# Fitting an antibody to an ArsR-type domain

How does an antibody grip a surface where charged and greasy groups lie side by side? The target, an HTH ArsR-type domain-containing protein from Actinomycetes, presents arginines and carboxylates among prolines, valines and alanines.

Target sequence: MSDGALWSALADPHRRAIVALLLERPRPVGEIVEACGLSQPSTSKHLKVLREAGLVRVRQDAQRRVYALDPAPIAELDAWLAPYRKLWNRSLDALGRRLDETAPDDPEED

Starting antibody Fv: VH: QVQLVQSGAEVKKPGASVKVSCKASGYTFTSSYMHWVRQAPGQGLEWMGEISPYDGYTNYNEKFKSRVTMTRDTSTSTVYMELSSLRSEDTAVYYCARPLKFSALDLWGQGTTVTVSS VL: DIQMTQSPSSLSASVGDRVTITCRASQGIDRDLAWYQQKPGKAPKLLIYSASYLHTGVPSRFSGSGSGTDFTFTISSLQPEDIATYYCQQYFTIPSTFGQGTKLEIK

In silico complex, binder last:
């Protein structure tokens, strides 16, 4: 993450909800407006912020505008998180070794 | 296993039609568009069009628009591409491919060879 | 329609060489460009999307750069398994279009 545009775009809970809708599938703008429960102008403003941050793409499909997530910023976010996941996994590995050294043969059942 | 599996090779005469199938598995069929790309022998790649499996909405390359029809069957997770009024220059390998959203094509079928000969 | 022009059309290089292929769009396409590798008898394989992002599982010797109209694909140290034809693709507008391809051979 080399600029704050991505983080600023994701700071708003409505924009995070829009991202979640688009994670499932691409959607025409009418579906996004309906699902978010916001006015059309408010939804359009959020989509503009997301688009300018590179998080979503829009494409004119003949008679409709369709939005989808852009995979590149998501890959950047995933890469940003990777060292933290690595640290967490090392802690879990260390715990696993301790449990293996002292663990009972079978887990307790009711 | 995420994959696209296409129907087998076809040999057709000029003027006939061909319908190629593409079955998706290992992911939510309606979550992504499906694209069709063809490649004539010794030639490059040519985008033919796309279909939304969710609602059946299609966008065709104008070059093919009068002869191509793309459909889908959500109950079998299958997309179809039908090309009519075949000509010898339609001899090609036809691929279905899934985009990474509206981005690059990250998953490709194995290809279906269609041969049009008189 | 946006035309994609690749250069060169064919290329011979030795194992270990740095290989560069360029792709030019007839109009600005921002960063909406992908690079594919295709081996004979096989479907294309995605290497790079959004001009510079490596697809999952692609070796780090592959890279891409550029925006707007001029794009570059690089193999930092050519390996024998990299013999293939390489294609660029714009997905900025419909119809999506591909470059004519670059056939890469080992000397």
């Amino acid at each position: 993450m080399s600029d704050g545009a991505l983080w600023s775009a994701l700071a708003d809970p409505h924009r995070r909800a829009i991202v979640a809708l688009l994670l499932e599938r691409p959607r025409p703008v009418g579906e996004i407006v309906e699902a978010c429960g916001l006015s059309q102008p408010s939804t359009s403003k959020h989509l503009k912020v997301l688009r300018e941050a590179g998080l979503v793409r829009v494409r004119q499909d003949a008679q409709r505008r369709v939005y989808a997530l852009d995979p590149a910023p998501i890959a950047e976010l995933d890469a940003w998180l990777a060292p933290y996941r690595k640290l967490w996994n090392r802690s879990l590995d260390a715990l696993g070794r301790r449990l293996d050294e002292t663990a009972p043969d079978d887990p307790e059942e009711d | 296993q995420v994959q696209l599996v296409q129907s087998g090779a076809e040999v057709k005469k000029p003027g006939a039609s061909v319908k190629v199938s593409c079955k998706a598995s290992g992911y939510t069929f309606t979550s992504s568009y499906m694209h069709w790309v063809r490649q004539a022998p010794g030639q490059g790649l040519e985008w033919m069009g796309e279909i939304s499996p969710y609602d059946g909405y299609t966008n065709y390359n104008e070059k093919f628009k009068s002869r191509v029809t793309m459909t889908r069957d959500t109950s079998t997770s299958t997309v179809y591409m039908e090309l009519s009024s075949l000509r010898s220059e339609d001899t090609a390998v036809y691929y279905c491919a899934r985009p990474l959203k509206f981005s690059a094509l990250d998953l490709w079928g194995q290809g279906t060879t269609v041969t049009v000969s008189s | 329609d946006i035309q994609m022009t690749q250069s060169p059309s064919s290329l011979s290089a030795s194992v270990g060489d740095r290989v560069t292929i360029t792709c030019r769009a007839s109009q600005g396409i921002d960063r909406d460009l992908a690079w594919y590798q295709q081996k004979p008898g096989k479907a294309p394989k995605l290497l790079i999307y959004s001009a510079s992002y490596l697809h999952t599982g692609v070796p780090s010797r592959f890279s891409g750069s550029g925006s707007g109209t001029d794009f570059t694909f690089t193999i930092s140290s050519l390996q024998p398994e990299d013999i293939a034809t390489y294609y660029c693709q714009q997905y900025f507008t419909i119809p999506s279009t591909f470059g004519q391809g670059t056939k890469l051979e080992i000397k």

All structures and outcomes here are computed, without experimental confirmation. Each candidate adds one mutation to the parent, the best design so far. Numbering runs sequentially along each chain; residues labelled heavy or light are the antibody's.

## Candidate 1

Light Asp32, in CDR-L1, forms a salt bridge with target Arg57. Does mutating aspartate 32 to threonine gain or lose predicted affinity?

Result: It loses a great deal. No reliable pose emerges, probably because neutral threonine cannot replace the charge pairing.

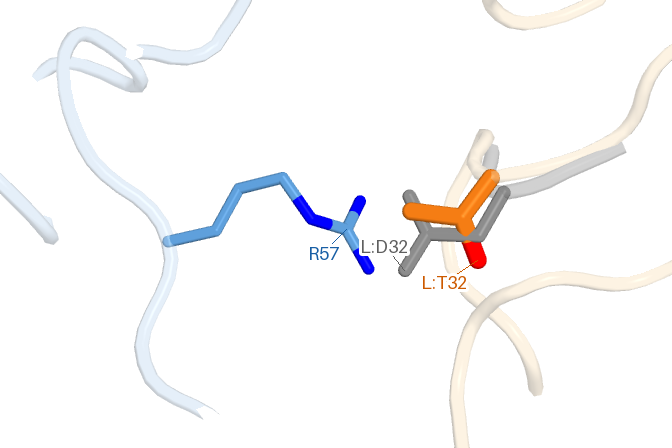
Light aspartate 32 to threonine, overlaid on the parent's pose near Arg57, with the old side chain gray, the new orange and the target blue. Each close-up shows one of several predicted models, with close polar atoms joined by dashes; the discussion ignores those that don't recur across predictions.

## Candidate 2

Light Tyr53, in CDR-L2, rests against target Ala72 and Glu76, hydrogen-bonding to the latter. Claim: mutating tyrosine 53 to leucine leaves predicted binding about equal. True or false?

Result: False; it is worse, and the pose is uncertain. Leucine lacks the ring and hydroxyl that apparently suit this helix.

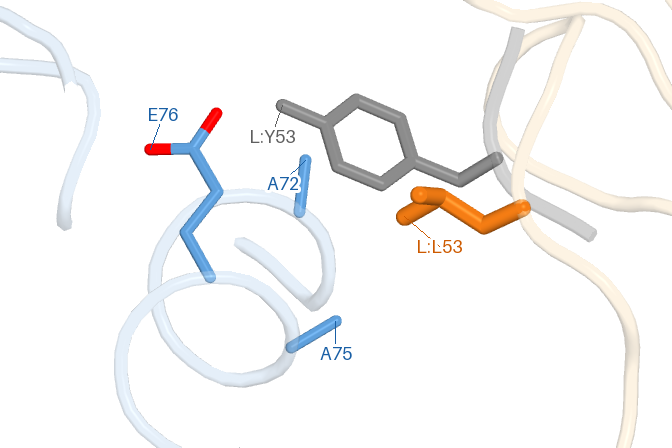
Light tyrosine 53 to leucine, with target Ala72, Ala75 and Glu76.

## Candidate 3

Light Ile94, in CDR-L3, leans on target Arg59. Does mutating isoleucine 94 to threonine damage predicted binding?

Result: No; binding improves, and this becomes the parent. Threonine only grazes target Arg59 and Asp61. A smaller, polar group may suit these charged neighbours better.

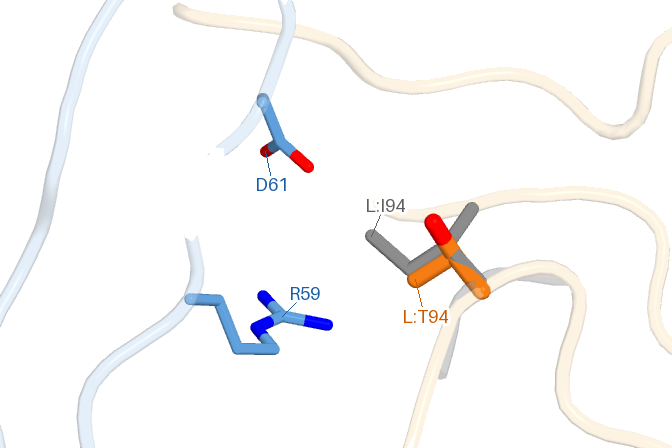
Light isoleucine 94 to threonine, with target Arg59 and Asp61.

## Candidate 4

Heavy Pro99, in CDR-H3, makes no lasting target contact. Is any binding penalty predicted from mutating proline 99 to alanine?

Result: Yes, a penalty, with no dependable pose. Contacts do not explain it; proline may hold the loop in shape.

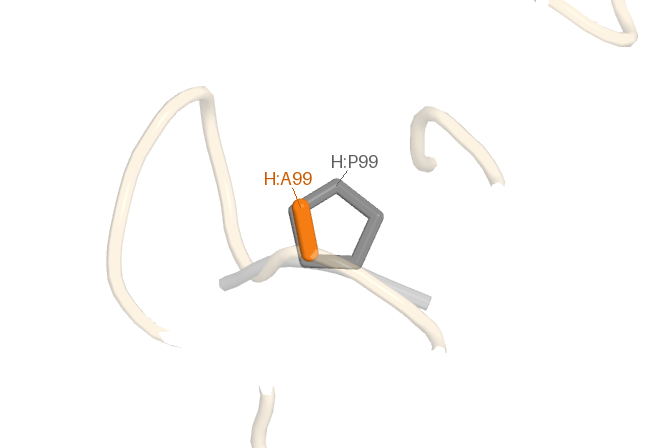
Heavy proline 99 to alanine, with no target residue close enough to draw.

## Candidate 5

Heavy Tyr57, in CDR-H2, lies against target Asp61 and Arg64. What is the predicted binding outcome of mutating tyrosine 57 to arginine?

Result: A large reduction, and the placement is doubtful. This parent may depend on the ring's packing against target Arg64.

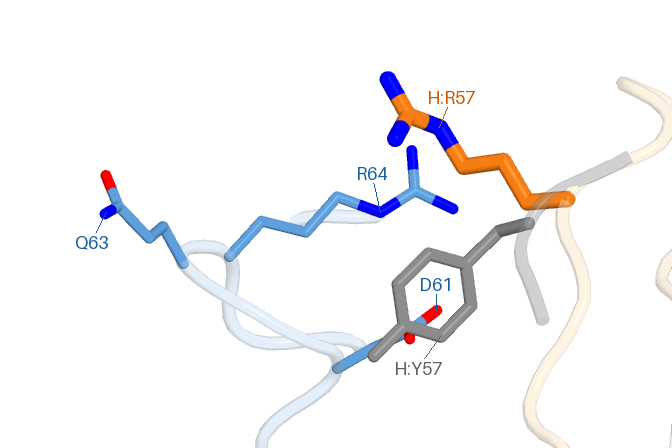
Heavy tyrosine 57 to arginine, with target Asp61, Gln63 and Arg64.

## Candidate 6

Heavy Tyr57 still contacts target Asp61 and Arg64. Does mutating tyrosine 57 to lysine raise or lower predicted affinity?

Result: It lowers affinity, though less than arginine does. The pose is again unsettled. In this parent, a flexible cation seems a poor substitute for the ring.

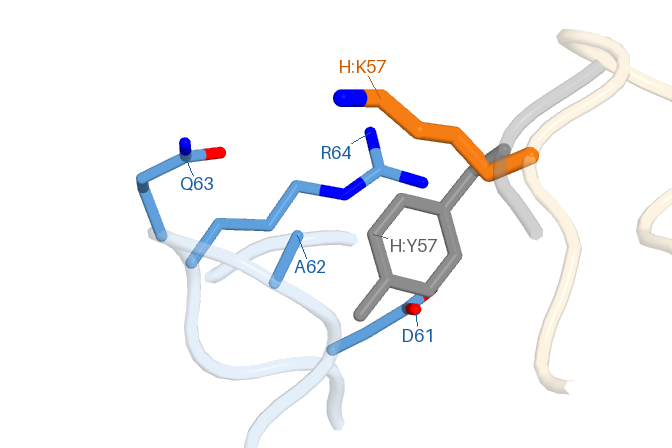
Heavy tyrosine 57 to lysine, with target Asp61, Ala62, Gln63 and Arg64.

## Candidate 7

Heavy Lys101, in CDR-H3, hydrogen-bonds to the target's Leu23 backbone and touches Ala68 and Leu69. Claim: mutating lysine 101 to valine leaves predicted binding about equal. True or false?

Result: True, so the parent stays. Valine meets target Asp70 and Pro71 instead. Heavy Phe102 gains contact with target Arg57, while heavy Ser103 leaves target Pro71. These exchanges may cancel.

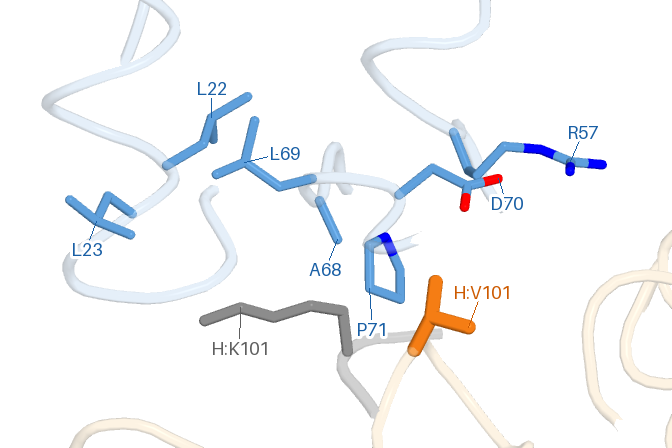
Heavy lysine 101 to valine, with target Leu23, Ala68, Leu69, Asp70 and Pro71.

## Candidate 8

Heavy Asp55, in CDR-H2, forms a salt bridge with target Arg64. Does mutating aspartate 55 to methionine harm predicted binding?

Result: It does, severely, leaving no trustworthy pose. The likely cause is that uncharged methionine cannot balance the arginine.

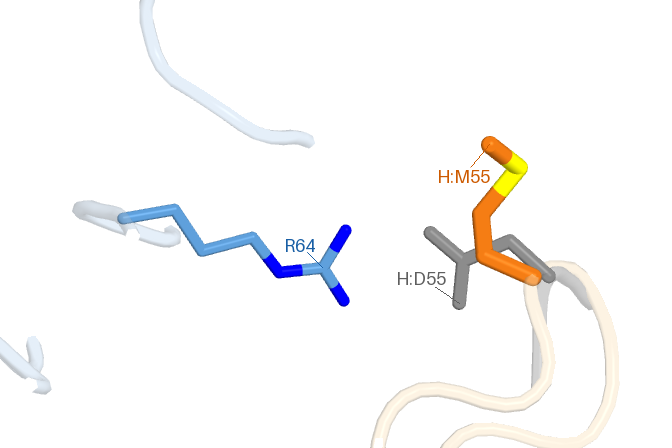
Heavy aspartate 55 to methionine, overlaid on the parent's pose near target Arg64.

## Candidate 9

Heavy Tyr54, in CDR-H2, rests on target Arg25 and hydrogen-bonds to it. Does mutating tyrosine 54 to proline carry a predicted binding penalty?

Result: Yes, and the complex cannot be modelled convincingly. Proline offers neither aromatic face nor hydroxyl, and may also distort the loop.

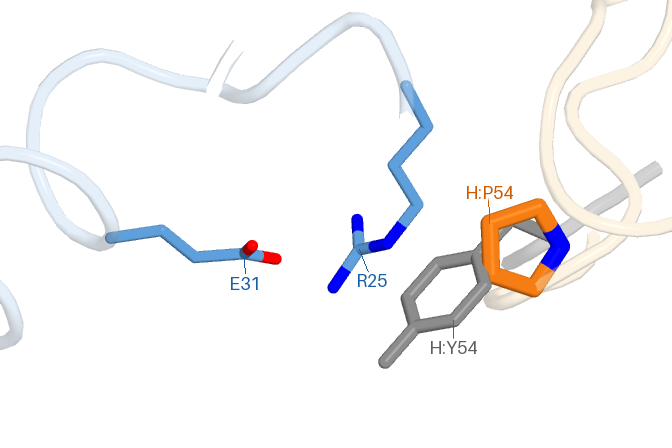
Heavy tyrosine 54 to proline, with target Arg25 and Glu31.

## Candidate 10

Heavy Lys101 retains its bond to the target's Leu23 backbone and its contacts with Ala68 and Leu69. What happens to predicted binding on mutating lysine 101 to glycine?

Result: A large improvement, giving a new parent. Glycine merely brushes target Ala68 and Leu69, and heavy Phe102 gains contact with target Arg57. Heavy Glu50 no longer sits near the like-charged target Asp61. Heavy Asn59 loses its hydrogen bond to that aspartate, and heavy Tyr57 leaves target Arg64.

Valine also removes the charge and brings Phe102 to Arg57, without benefit. Glycine's small size or flexibility may therefore be what lets the interface settle.

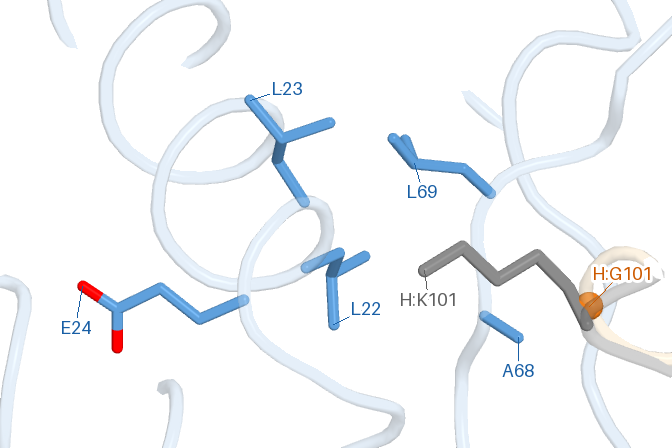
Heavy lysine 101 to glycine, with target Leu23, Ala68 and Leu69.

## Candidate 11

Heavy Ser31, in CDR-H1, skims target Glu24, Arg25 and Pro26. Does mutating serine 31 to leucine gain or lose predicted affinity?

Result: It loses affinity. Leucine settles on target Arg25, while heavy Tyr54 shifts from that arginine to target Pro28. Heavy Phe102 adds target Val58. Displacing the tyrosine may cost more than the new contacts repay.

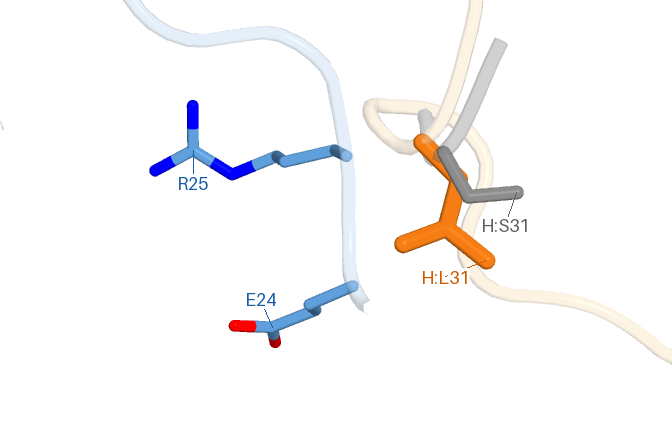
Heavy serine 31 to leucine, with target Glu24 and Arg25.

## Candidate 12

Heavy Tyr57 now lies against target Asp61 and Ala62. Claim: mutating tyrosine 57 to tryptophan leaves predicted binding about equal. True or false?

Result: True; the parent is kept. Tryptophan holds only the Asp61 contact, and its larger ring apparently adds nothing.

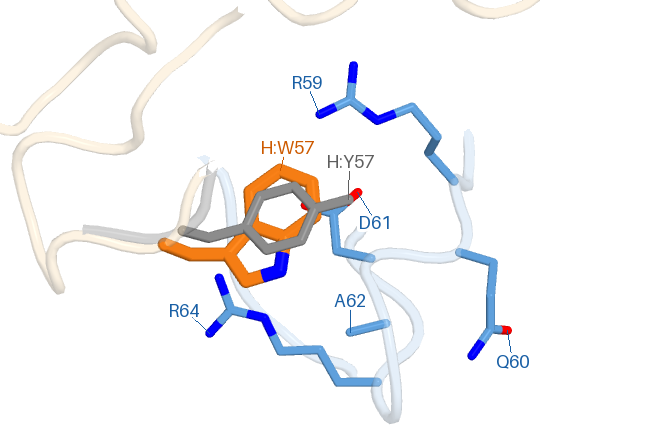
Heavy tyrosine 57 to tryptophan, with target Asp61, Ala62 and Arg64.

## Candidate 13

With heavy Tyr57 against target Asp61 and Ala62, does mutating tyrosine 57 to lysine damage predicted binding?

Result: No; binding is stable, and the parent stands. Lysine lies along target Arg64, and heavy Asn59 regains its hydrogen bond to target Asp61. The same mutation hurts in candidate 6, so heavy Gly101 seems to make the ring less necessary.

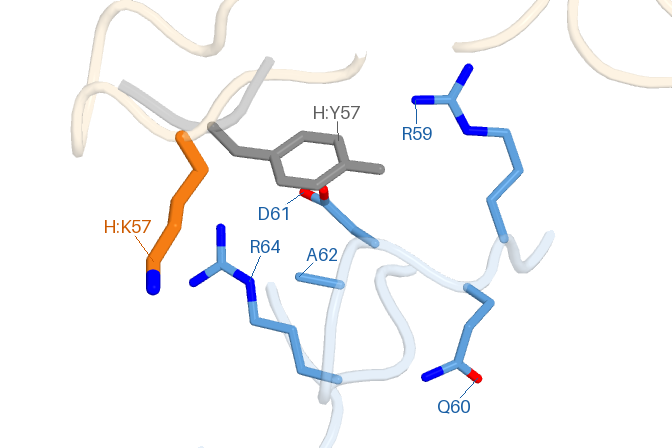
Heavy tyrosine 57 to lysine, with target Asp61, Ala62 and Arg64.

## Candidate 14

Heavy Tyr33, in CDR-H1, contacts target Pro26 and Arg59 and hydrogen-bonds to Asp61. Is any binding penalty predicted from mutating tyrosine 33 to leucine?

Result: None, and no bonus either, so tyrosine stays. Leucine scarcely reaches target Arg59, but heavy Tyr57 gains a hydrogen bond to the target's Ala62 backbone, perhaps compensating.

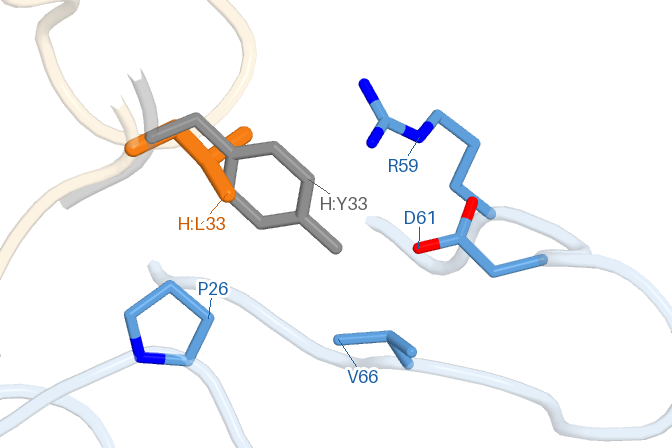
Heavy tyrosine 33 to leucine, with target Pro26, Arg59 and Asp61.

## Candidate 15

Heavy Ser52, in CDR-H2, has no consistent target contact. What is the predicted binding outcome of mutating serine 52 to phenylalanine?

Result: An improvement, and it is carried forward. Phenylalanine covers target Pro26, and heavy Phe102 adds target Val58. Aromatic rings pair well with proline, so this probably fills unused space.

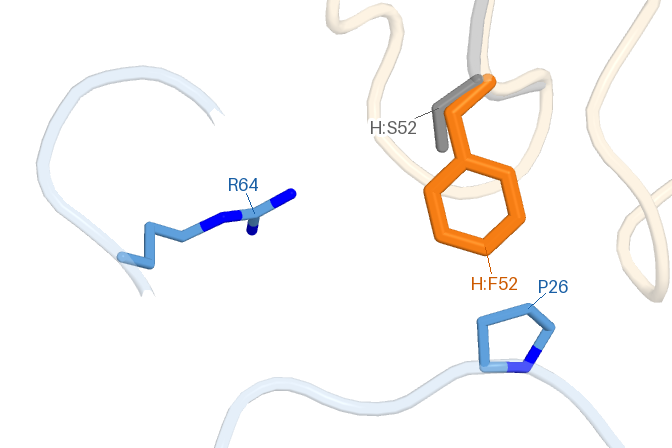
Heavy serine 52 to phenylalanine, with target Pro26 and Arg64.

## What the predictions favor

The best design combines light Thr94, heavy Gly101 and heavy Phe52. Its interface is modelled with confidence, and its predicted binding is far better than the starting antibody's.

Final sequence: VH: QVQLVQSGAEVKKPGASVKVSCKASGYTFTSSYMHWVRQAPGQGLEWMGEIFPYDGYTNYNEKFKSRVTMTRDTSTSTVYMELSSLRSEDTAVYYCARPLGFSALDLWGQGTTVTVSS VL: DIQMTQSPSSLSASVGDRVTITCRASQGIDRDLAWYQQKPGKAPKLLIYSASYLHTGVPSRFSGSGSGTDFTFTISSLQPEDIATYYCQQYFTTPSTFGQGTKLEIK

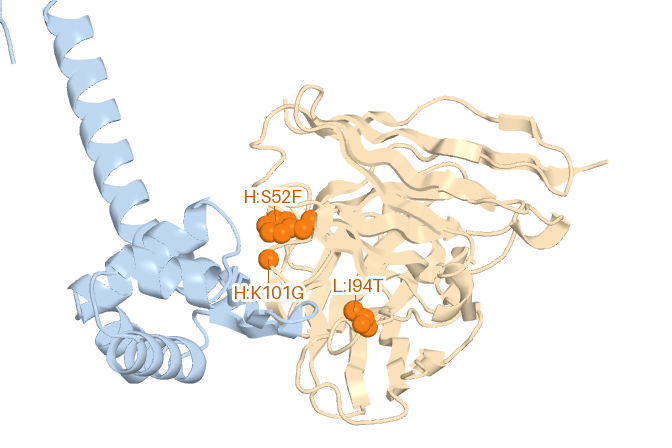
The final complex, with the target pale blue, the antibody pale orange and the mutated side chains as orange spheres.

The predictions favor carboxylates opposite the target's arginines: light Asp32 for Arg57 and heavy Asp55 for Arg64. Heavy Glu50 likewise pairs with Arg59, though it goes untested.

Aromatic rings supply much of the packing. Heavy Tyr54 meets target Arg25, heavy Phe52 covers target Pro26, and light Tyr53 engages target Ala72 and Glu76. Heavy Phe102, never mutated, spans target residues 57 to 59 and 66 to 68.

Small residues are favored at heavy 101 and light 94. With heavy Gly101 present, heavy 33 and 57 tolerate the substitutions tried. Avoid neutralizing the aspartates, stripping the rings from light 53 or heavy 54, replacing heavy Pro99, or adding bulk at heavy 31.